Biochemist: The target is a bacterial DUF2922 domain-containing protein: MAKKLEMKFENQDGRTVTISLDDPIEPVDVVALNAAMDEIVTQNCFTSSGGDLVSKKEARIVERNVADIEL

The starting nanobody, numbered sequentially, is: QVQLQESGGGLVQAGGSLRLSCAASGSIASVNVMGWYRQAPGKEREFVAGILRTGSTDYADSVKGRFTISRDNAKNTVYLQMNSLKPEDTAVYYCAVGLLLSRRQRLSRERLYNYWGQGTQVTVSS

Modelled complex:
Amino acid sequence: MAKKLEMKFENQDGRTVTISLDDPIEPVDVVALNAAMDEIVTQNCFTSSGGDLVSKKEARIVERNVADIEL
Amino acid sequence: QVQLQESGGGLVQAGGSLRLSCAASGSIASVNVMGWYRQAPGKEREFVAGILRTGSTDYADSVKGRFTISRDNAKNTVYLQMNSLKPEDTAVYYCAVGLLLSRRQRLSRERLYNYWGQGTQVTVSS
Repeated sequence: MAKKLEMKFENQDGRTVTISLDDPIEPVDVVALNAAMDEIVTQNCFTSSGGDLVSKKEARIVERNVADIEL
Repeated sequence: QVQLQESGGGLVQAGGSLRLSCAASGSIASVNVMGWYRQAPGKEREFVAGILRTGSTDYADSVKGRFTISRDNAKNTVYLQMNSLKPEDTAVYYCAVGLLLSRRQRLSRERLYNYWGQGTQVTVSS
């Protein structure tokens, strides 16, 4: 439910740029994900404050869990 | 670029069956969804069925139980087995492919599909 697929790229300044998708399909289609990330870099369709994306870096599933504490 | 080649259309009597095929070639790594749409004369194109590389499927309500979508990942080919055909199934059937990484979009979302075939005519006579 509260999971995100984070795709991380490096820009021209060497800084990390993250693009996230909510509710990723699991297990992740690694072939499609790799190809999509390559396409994002190749198409140069996303511009960051540190310049264009120059390479893919990593991807991960992130989940936030909250446990309420009774006071 | 992805190229799609549909086959298997034709004329069939009501109650009959047809099997459509669509082979994908080119830059296919970036697409993990294959699907079928159809368009009858004077109507908007509508979703029929879709399938993920992993085997998960979705169907339009009007075809559930009668149509079965499947795929052969080694051949990059999607199939549509159409049983118990009705005259209202008469349409041009289009193969389409796209990318789905999030459950927030459904296989029936037309904008998901980036590449489309030329279509194959299916005619069901009463």

Structural biologist: All structures and binding changes here are computed predictions, unconfirmed by measurement.

Biochemist: Does the nanobody's A29P/L101F variant bind more tightly?

Structural biologist: No, predicted binding is weaker. A29 in CDR1 grazes a target helix, while L101 in CDR3 packs against target L21 and forms a backbone hydrogen bond with target I25. The variant has no reliable pose, so I can only infer that rigid proline or bulkier phenylalanine fits poorly.

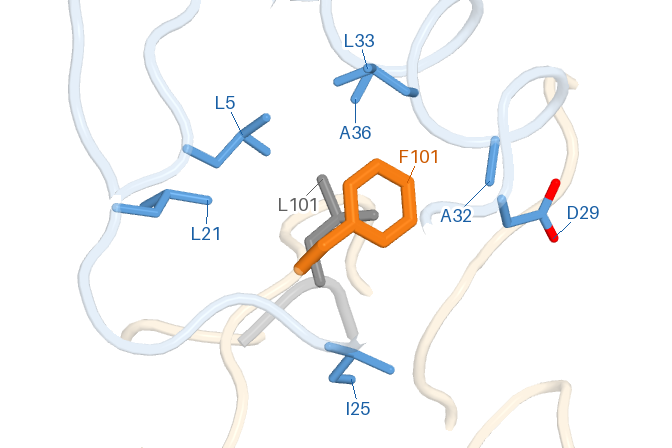
L101F near target L21 and I25, with the old side chain gray, the new one orange and target residues blue. Each close-up shows one of several predicted models, with close polar atoms joined by dashes; only those that persist from model to model count as bonds in the text.

Biochemist: Is binding lost with N32L/L99E/S102Y/R103S?

Structural biologist: Predicted binding declines, with no convincing placement. In the starting nanobody, N32 hydrogen-bonds to target D29, L99 brushes the helix, and S102 and R103 hydrogen-bond to the target backbone around D22 and D23. Removing arginine and adding glutamate may suit this acidic surface poorly.

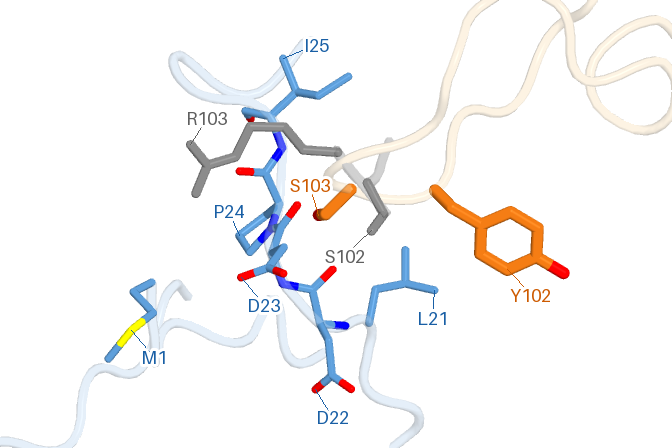
S102Y/R103S overlaid on the earlier pose, beside target D22, D23 and I25.

Biochemist: What's the outcome of T54V/S102T/Q105Y?

Structural biologist: A predicted improvement, making this the parent sequence. In CDR2, T54 has no steady contact, whereas V54 just reaches target P27, a plausible nonpolar partner. T102 retains a hydroxyl and serine's hydrogen bonds to the backbone of target D22 and D23. Neither residue at 105 engages the target, and no mutation can take sole credit.

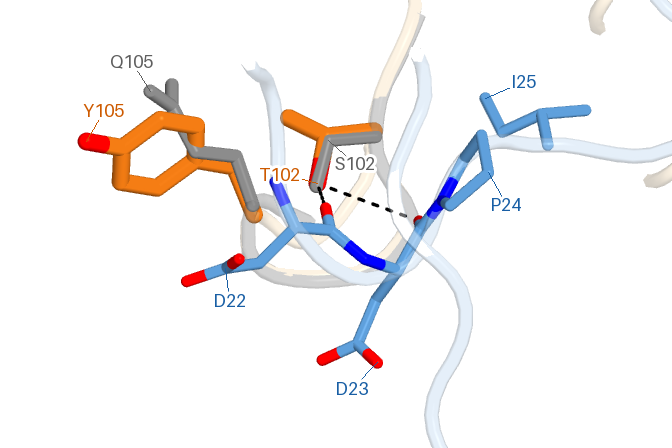
S102T/Q105Y with target D22, D23, P24 and I25.

Biochemist: Would I28T/S30I disrupt binding?

Structural biologist: No, it enhances predicted binding and becomes the parent sequence. In CDR1, S30 only grazes target A35, but I30 packs against target A35 and A36. Isoleucine probably covers these small nonpolar helix residues better. Position 28 stays off the interface, though its contribution isn't separated out.

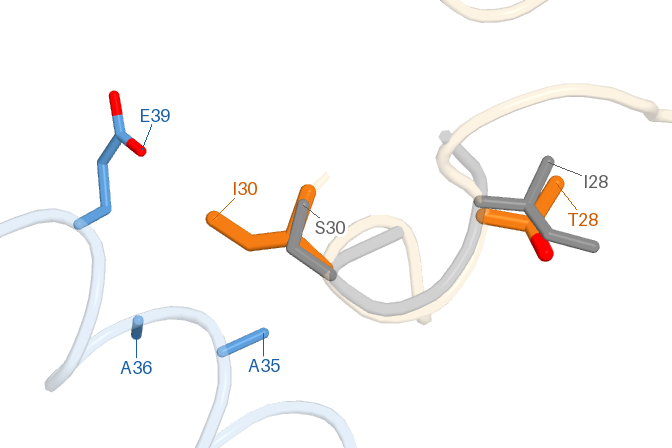
I28T/S30I with target A35, A36 and E39.

Biochemist: Does V33L/S56T/L107F/Y115S hurt binding?

Structural biologist: No, it's predicted to help, and all four carry into the parent sequence. These positions span the three CDRs, but none steadily touches the target before or after. The contacts don't explain the gain; an effect on loop shape is only a guess.

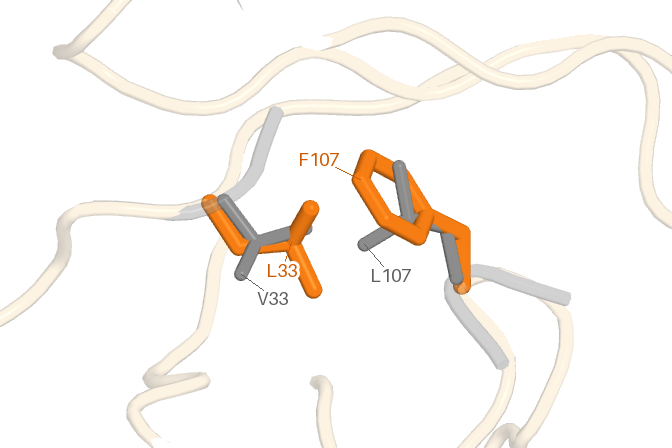
V33L/L107F, with no target residue close enough to draw.

Biochemist: Does I30Y/T102L/R103E/R104N make it stick better?

Structural biologist: No, predicted binding is far worse, without a dependable pose. In the parent sequence, I30 packs on the helix, T102 hydrogen-bonds to the target loop, and R103 and R104 form salt bridges with target D23 and D22, respectively. Losing the hydroxyl and both positive charges probably costs binding, and glutamate could repel the aspartates.

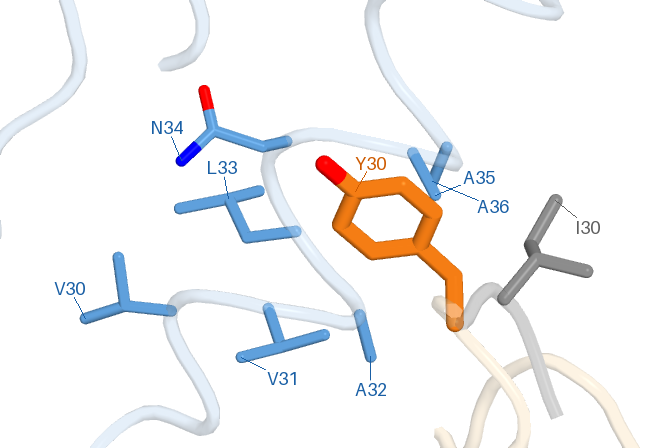
I30Y overlaid on the earlier pose, near target V31, A32 and A35.

Biochemist: Is V54I/L100F/R103G a tighter binder than the parent sequence?

Structural biologist: No, it's predicted to be much weaker, and its placement is uncertain. The parent's V54 packs against target P27 and D29, and both L100 and R103 against target I25. Larger side chains may crowd those contacts, while glycine offers neither arginine's packing nor its charge.

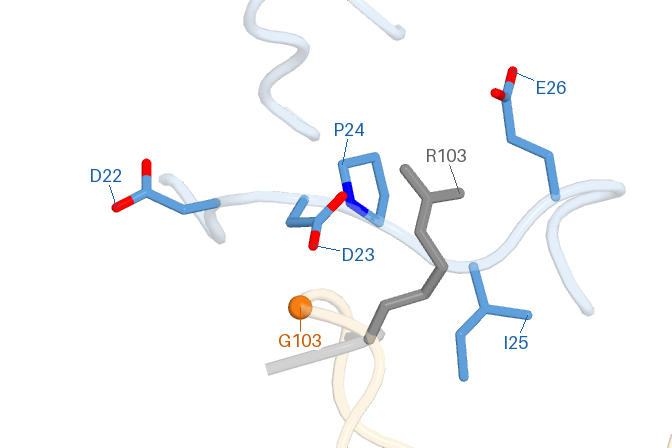
R103G overlaid on the earlier pose, beside target D23 and I25.

Biochemist: Do we lose binding with A29S/R53S/T102S?

Structural biologist: Yes, predicted binding falls sharply. R53 in CDR2 packs on target D29 and V31 and forms a salt bridge with that aspartate; S53 manages only a hydrogen bond to it. S29 still grazes the helix and S102 keeps its hydrogen bonds, so I suspect the lost arginine.

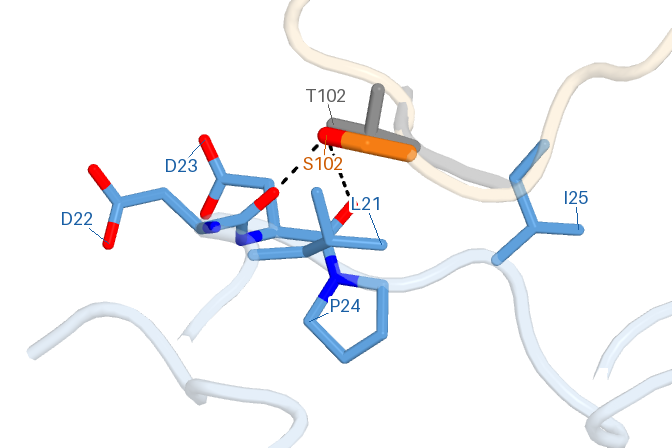
T102S beside target D22 and D23.

Biochemist: What happens with A29E/L100F?

Structural biologist: A large predicted reduction, with no trustworthy pose. Glutamate puts a charge where the nanobody's A29 skims nonpolar target V31, A32 and A35. Phenylalanine may fit target I25 less well than L100 does. Both variants carrying L100F fare badly, but neither isolates it.

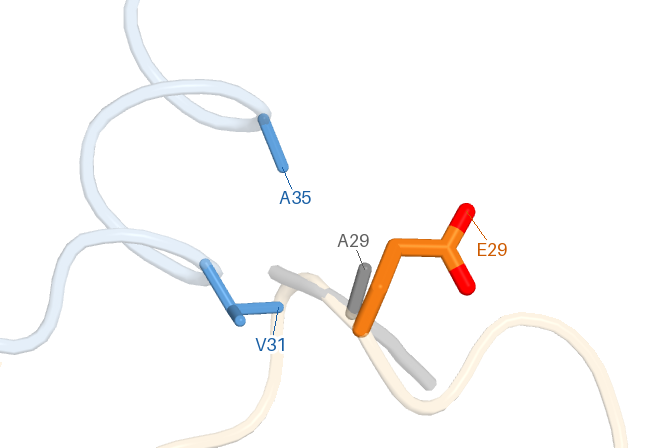
A29E near target V31 and A35.

Biochemist: Would N32H/L100V/L101W disrupt the interaction?

Structural biologist: Yes, severely in the prediction, leaving the arrangement unresolved. The parent's N32 rests against target A32, and its two leucines against target I25 and L21. Valine shortens one side chain while histidine and tryptophan enlarge the others, so shape may matter beyond hydrophobicity.

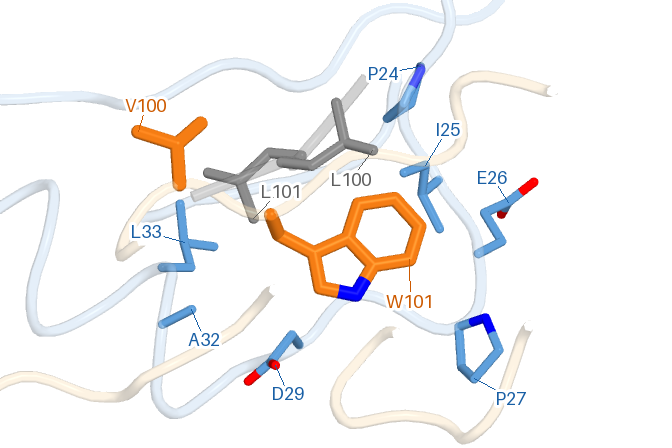
L100V/L101W overlaid on the earlier pose, near target I25, P27 and L33.

Biochemist: Does L52I/R103N hurt?

Structural biologist: Yes, predicted binding suffers greatly, and no clear pose emerges. L52 in CDR2 also packs on target I25, and isoleucine's earlier branching could disturb that fit. Asparagine at 103 is shorter and neutral, so it cannot reproduce the salt bridge to target D23.

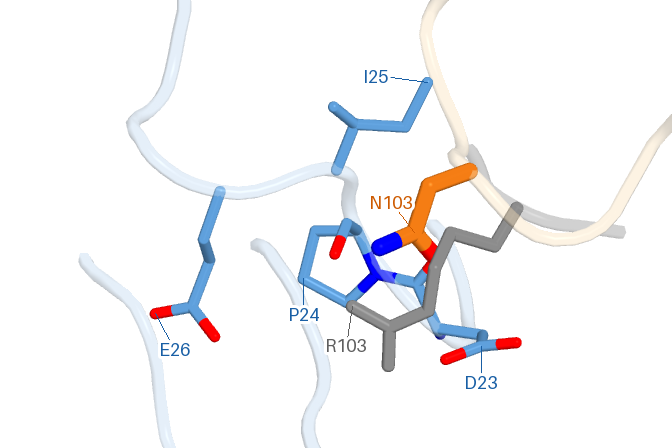
R103N overlaid on the earlier pose, beside target D23 and I25.

Biochemist: Does N32F/L99M/R103K improve the grip?

Structural biologist: No, predicted binding is far worse, with no reliable docking. The parent's N32 and L99 sit by target A32, where phenylalanine may be too bulky. Lysine keeps the charge that R103 presents to target D23 but lacks its flat guanidinium group. Charge alone doesn't preserve binding here, though the other mutations could be responsible.

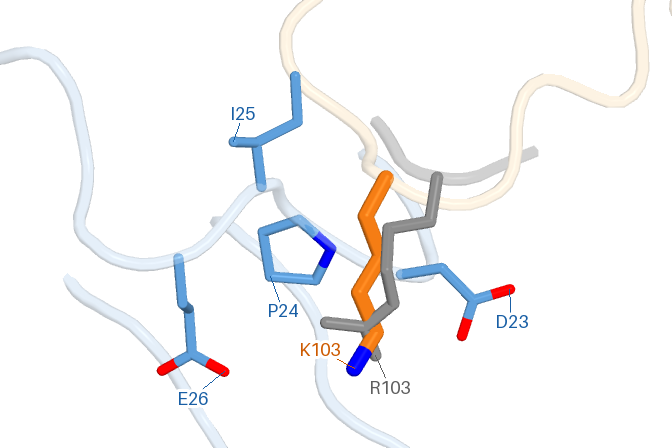
R103K beside target D23 and I25.

Biochemist: Does I30S/L100R/T102S bind more tightly?

Structural biologist: No, it's expected to bind much more weakly, and cannot be placed with confidence. Serine likely gives up I30's packing on target A35, A36 and E39, while arginine brings a charge to L100's nonpolar contact with target I25. T102S seems milder, since serine hydrogen-bonds there in other variants.

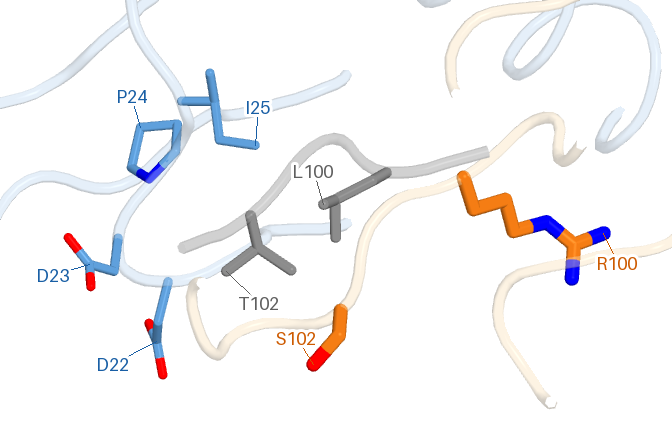
L100R/T102S overlaid on the earlier pose, near target D22, D23 and I25.

Biochemist: Is binding lost with L52N/L101K?

Structural biologist: Yes, it drops steeply in the prediction, with no settled pose. The parent's leucines pack on target I25 and L21, respectively. Polar asparagine and charged lysine probably pay a penalty for shedding water against such hydrophobic partners.

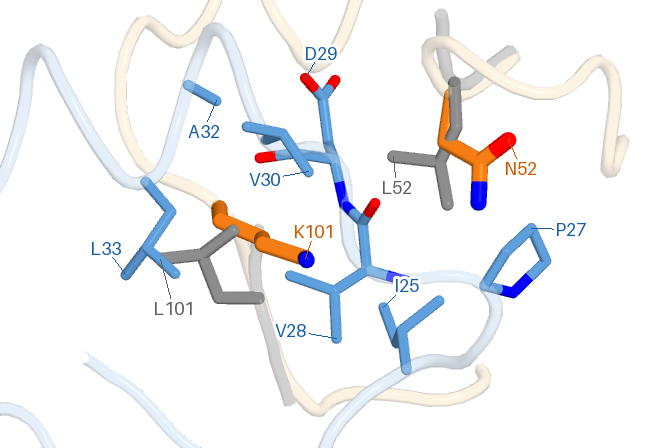
L52N/L101K overlaid on the earlier pose, near target I25, P27 and L33.

Biochemist: How does A29S/I30S/R53S fare?

Structural biologist: Predicted binding is greatly reduced. S29 brushes the helix as alanine does, but I30's packing shrinks to a light touch on target A35. S53 again trades a salt bridge and packing for a hydrogen bond to target D29. Both losses plausibly contribute.

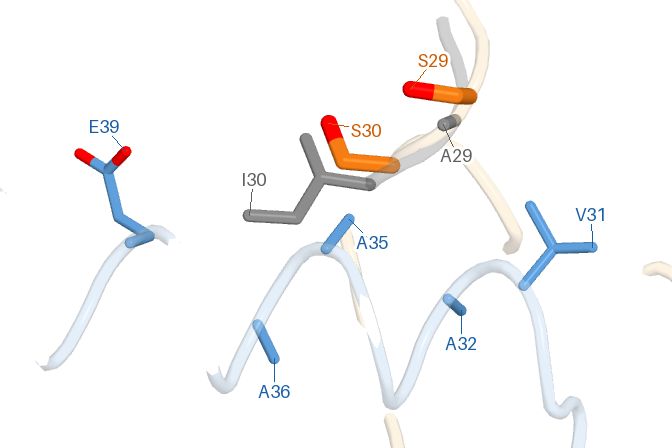
A29S/I30S near target V31, A32, A35 and A36.

Biochemist: Would V54P/L100P/L101I disturb binding?

Structural biologist: Yes, heavily by prediction, and the pose is doubtful. Prolines restrict the backbone and could reshape the loops where V54 meets target P27 and L100 meets target I25. That might also misalign the backbone hydrogen bond between nanobody position 101 and target I25.

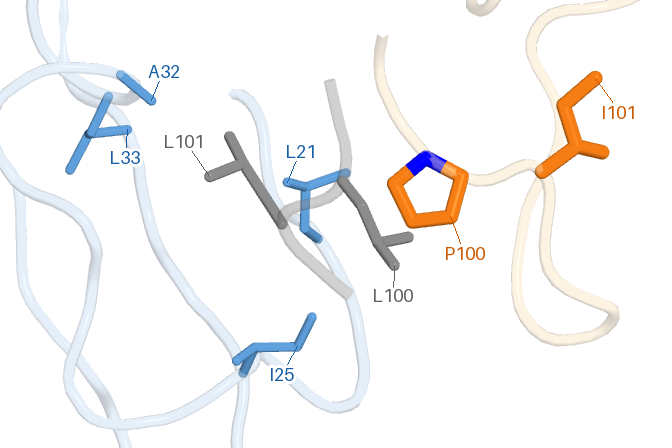
L100P/L101I overlaid on the earlier pose, near target L21 and I25.

Biochemist: Does I30Y/N32G/L52Y/R104Q hurt binding?

Structural biologist: Yes, a great deal in the prediction, with no credible pose. Tyrosines may crowd the helix at I30's site and target I25 at L52's. Glycine removes the side chain touching target A32, and glutamine cannot form R104's salt bridge with target D22.

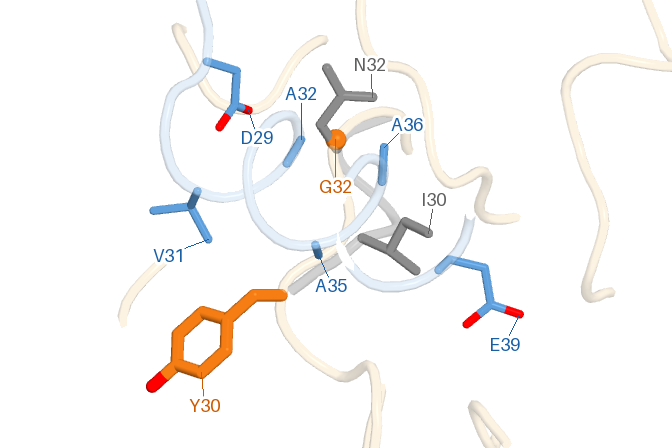
I30Y/N32G overlaid on the earlier pose, near target D29, A32 and A35.

Biochemist: Which design is best overall?

Structural biologist: The one carrying I28T/S30I/V33L/T54V/S56T/S102T/Q105Y/L107F/Y115S. Its predicted binding is far better than the starting nanobody's, although the modelled interface is only moderately certain.

Its sequence is: QVQLQESGGGLVQAGGSLRLSCAASGSTAIVNLMGWYRQAPGKEREFVAGILRVGTTDYADSVKGRFTISRDNAKNTVYLQMNSLKPEDTAVYYCAVGLLLTRRYRFSRERLYNSWGQGTQVTVSS

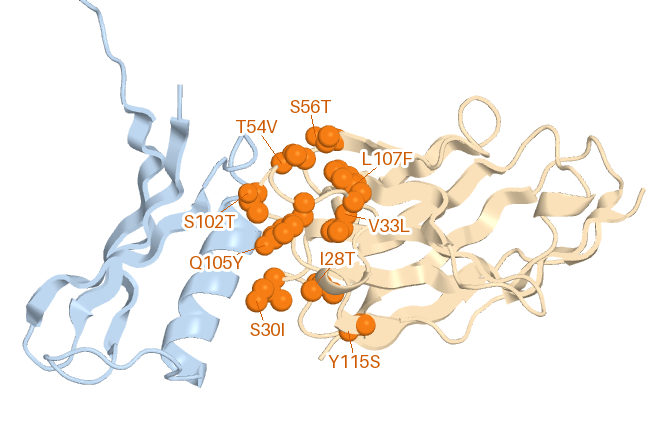
The final complex, with the target pale blue, the nanobody pale orange and side chains differing from the start as orange spheres.

Biochemist: What does this target want from a binder?

Structural biologist: The predictions favor aliphatic packing combined with well-placed positive charges. Nanobody L52 and L100 cover target I25, L101 meets target L21, V54 meets target P27, and I30 lies against the helix at target A35 and A36, with compact N32 against target A32. Arginines at 53, 103 and 104 pair with target D29, D23 and D22, respectively. A small hydroxyl-bearing residue at 102 hydrogen-bonds to the target backbone, as do the backbones of 101 and 103.

They disfavor losing those arginines, putting aromatics, charges or prolines at the aliphatic positions, and shrinking I30 to serine. Because the mutations come in groups, these preferences are inferences rather than isolated effects.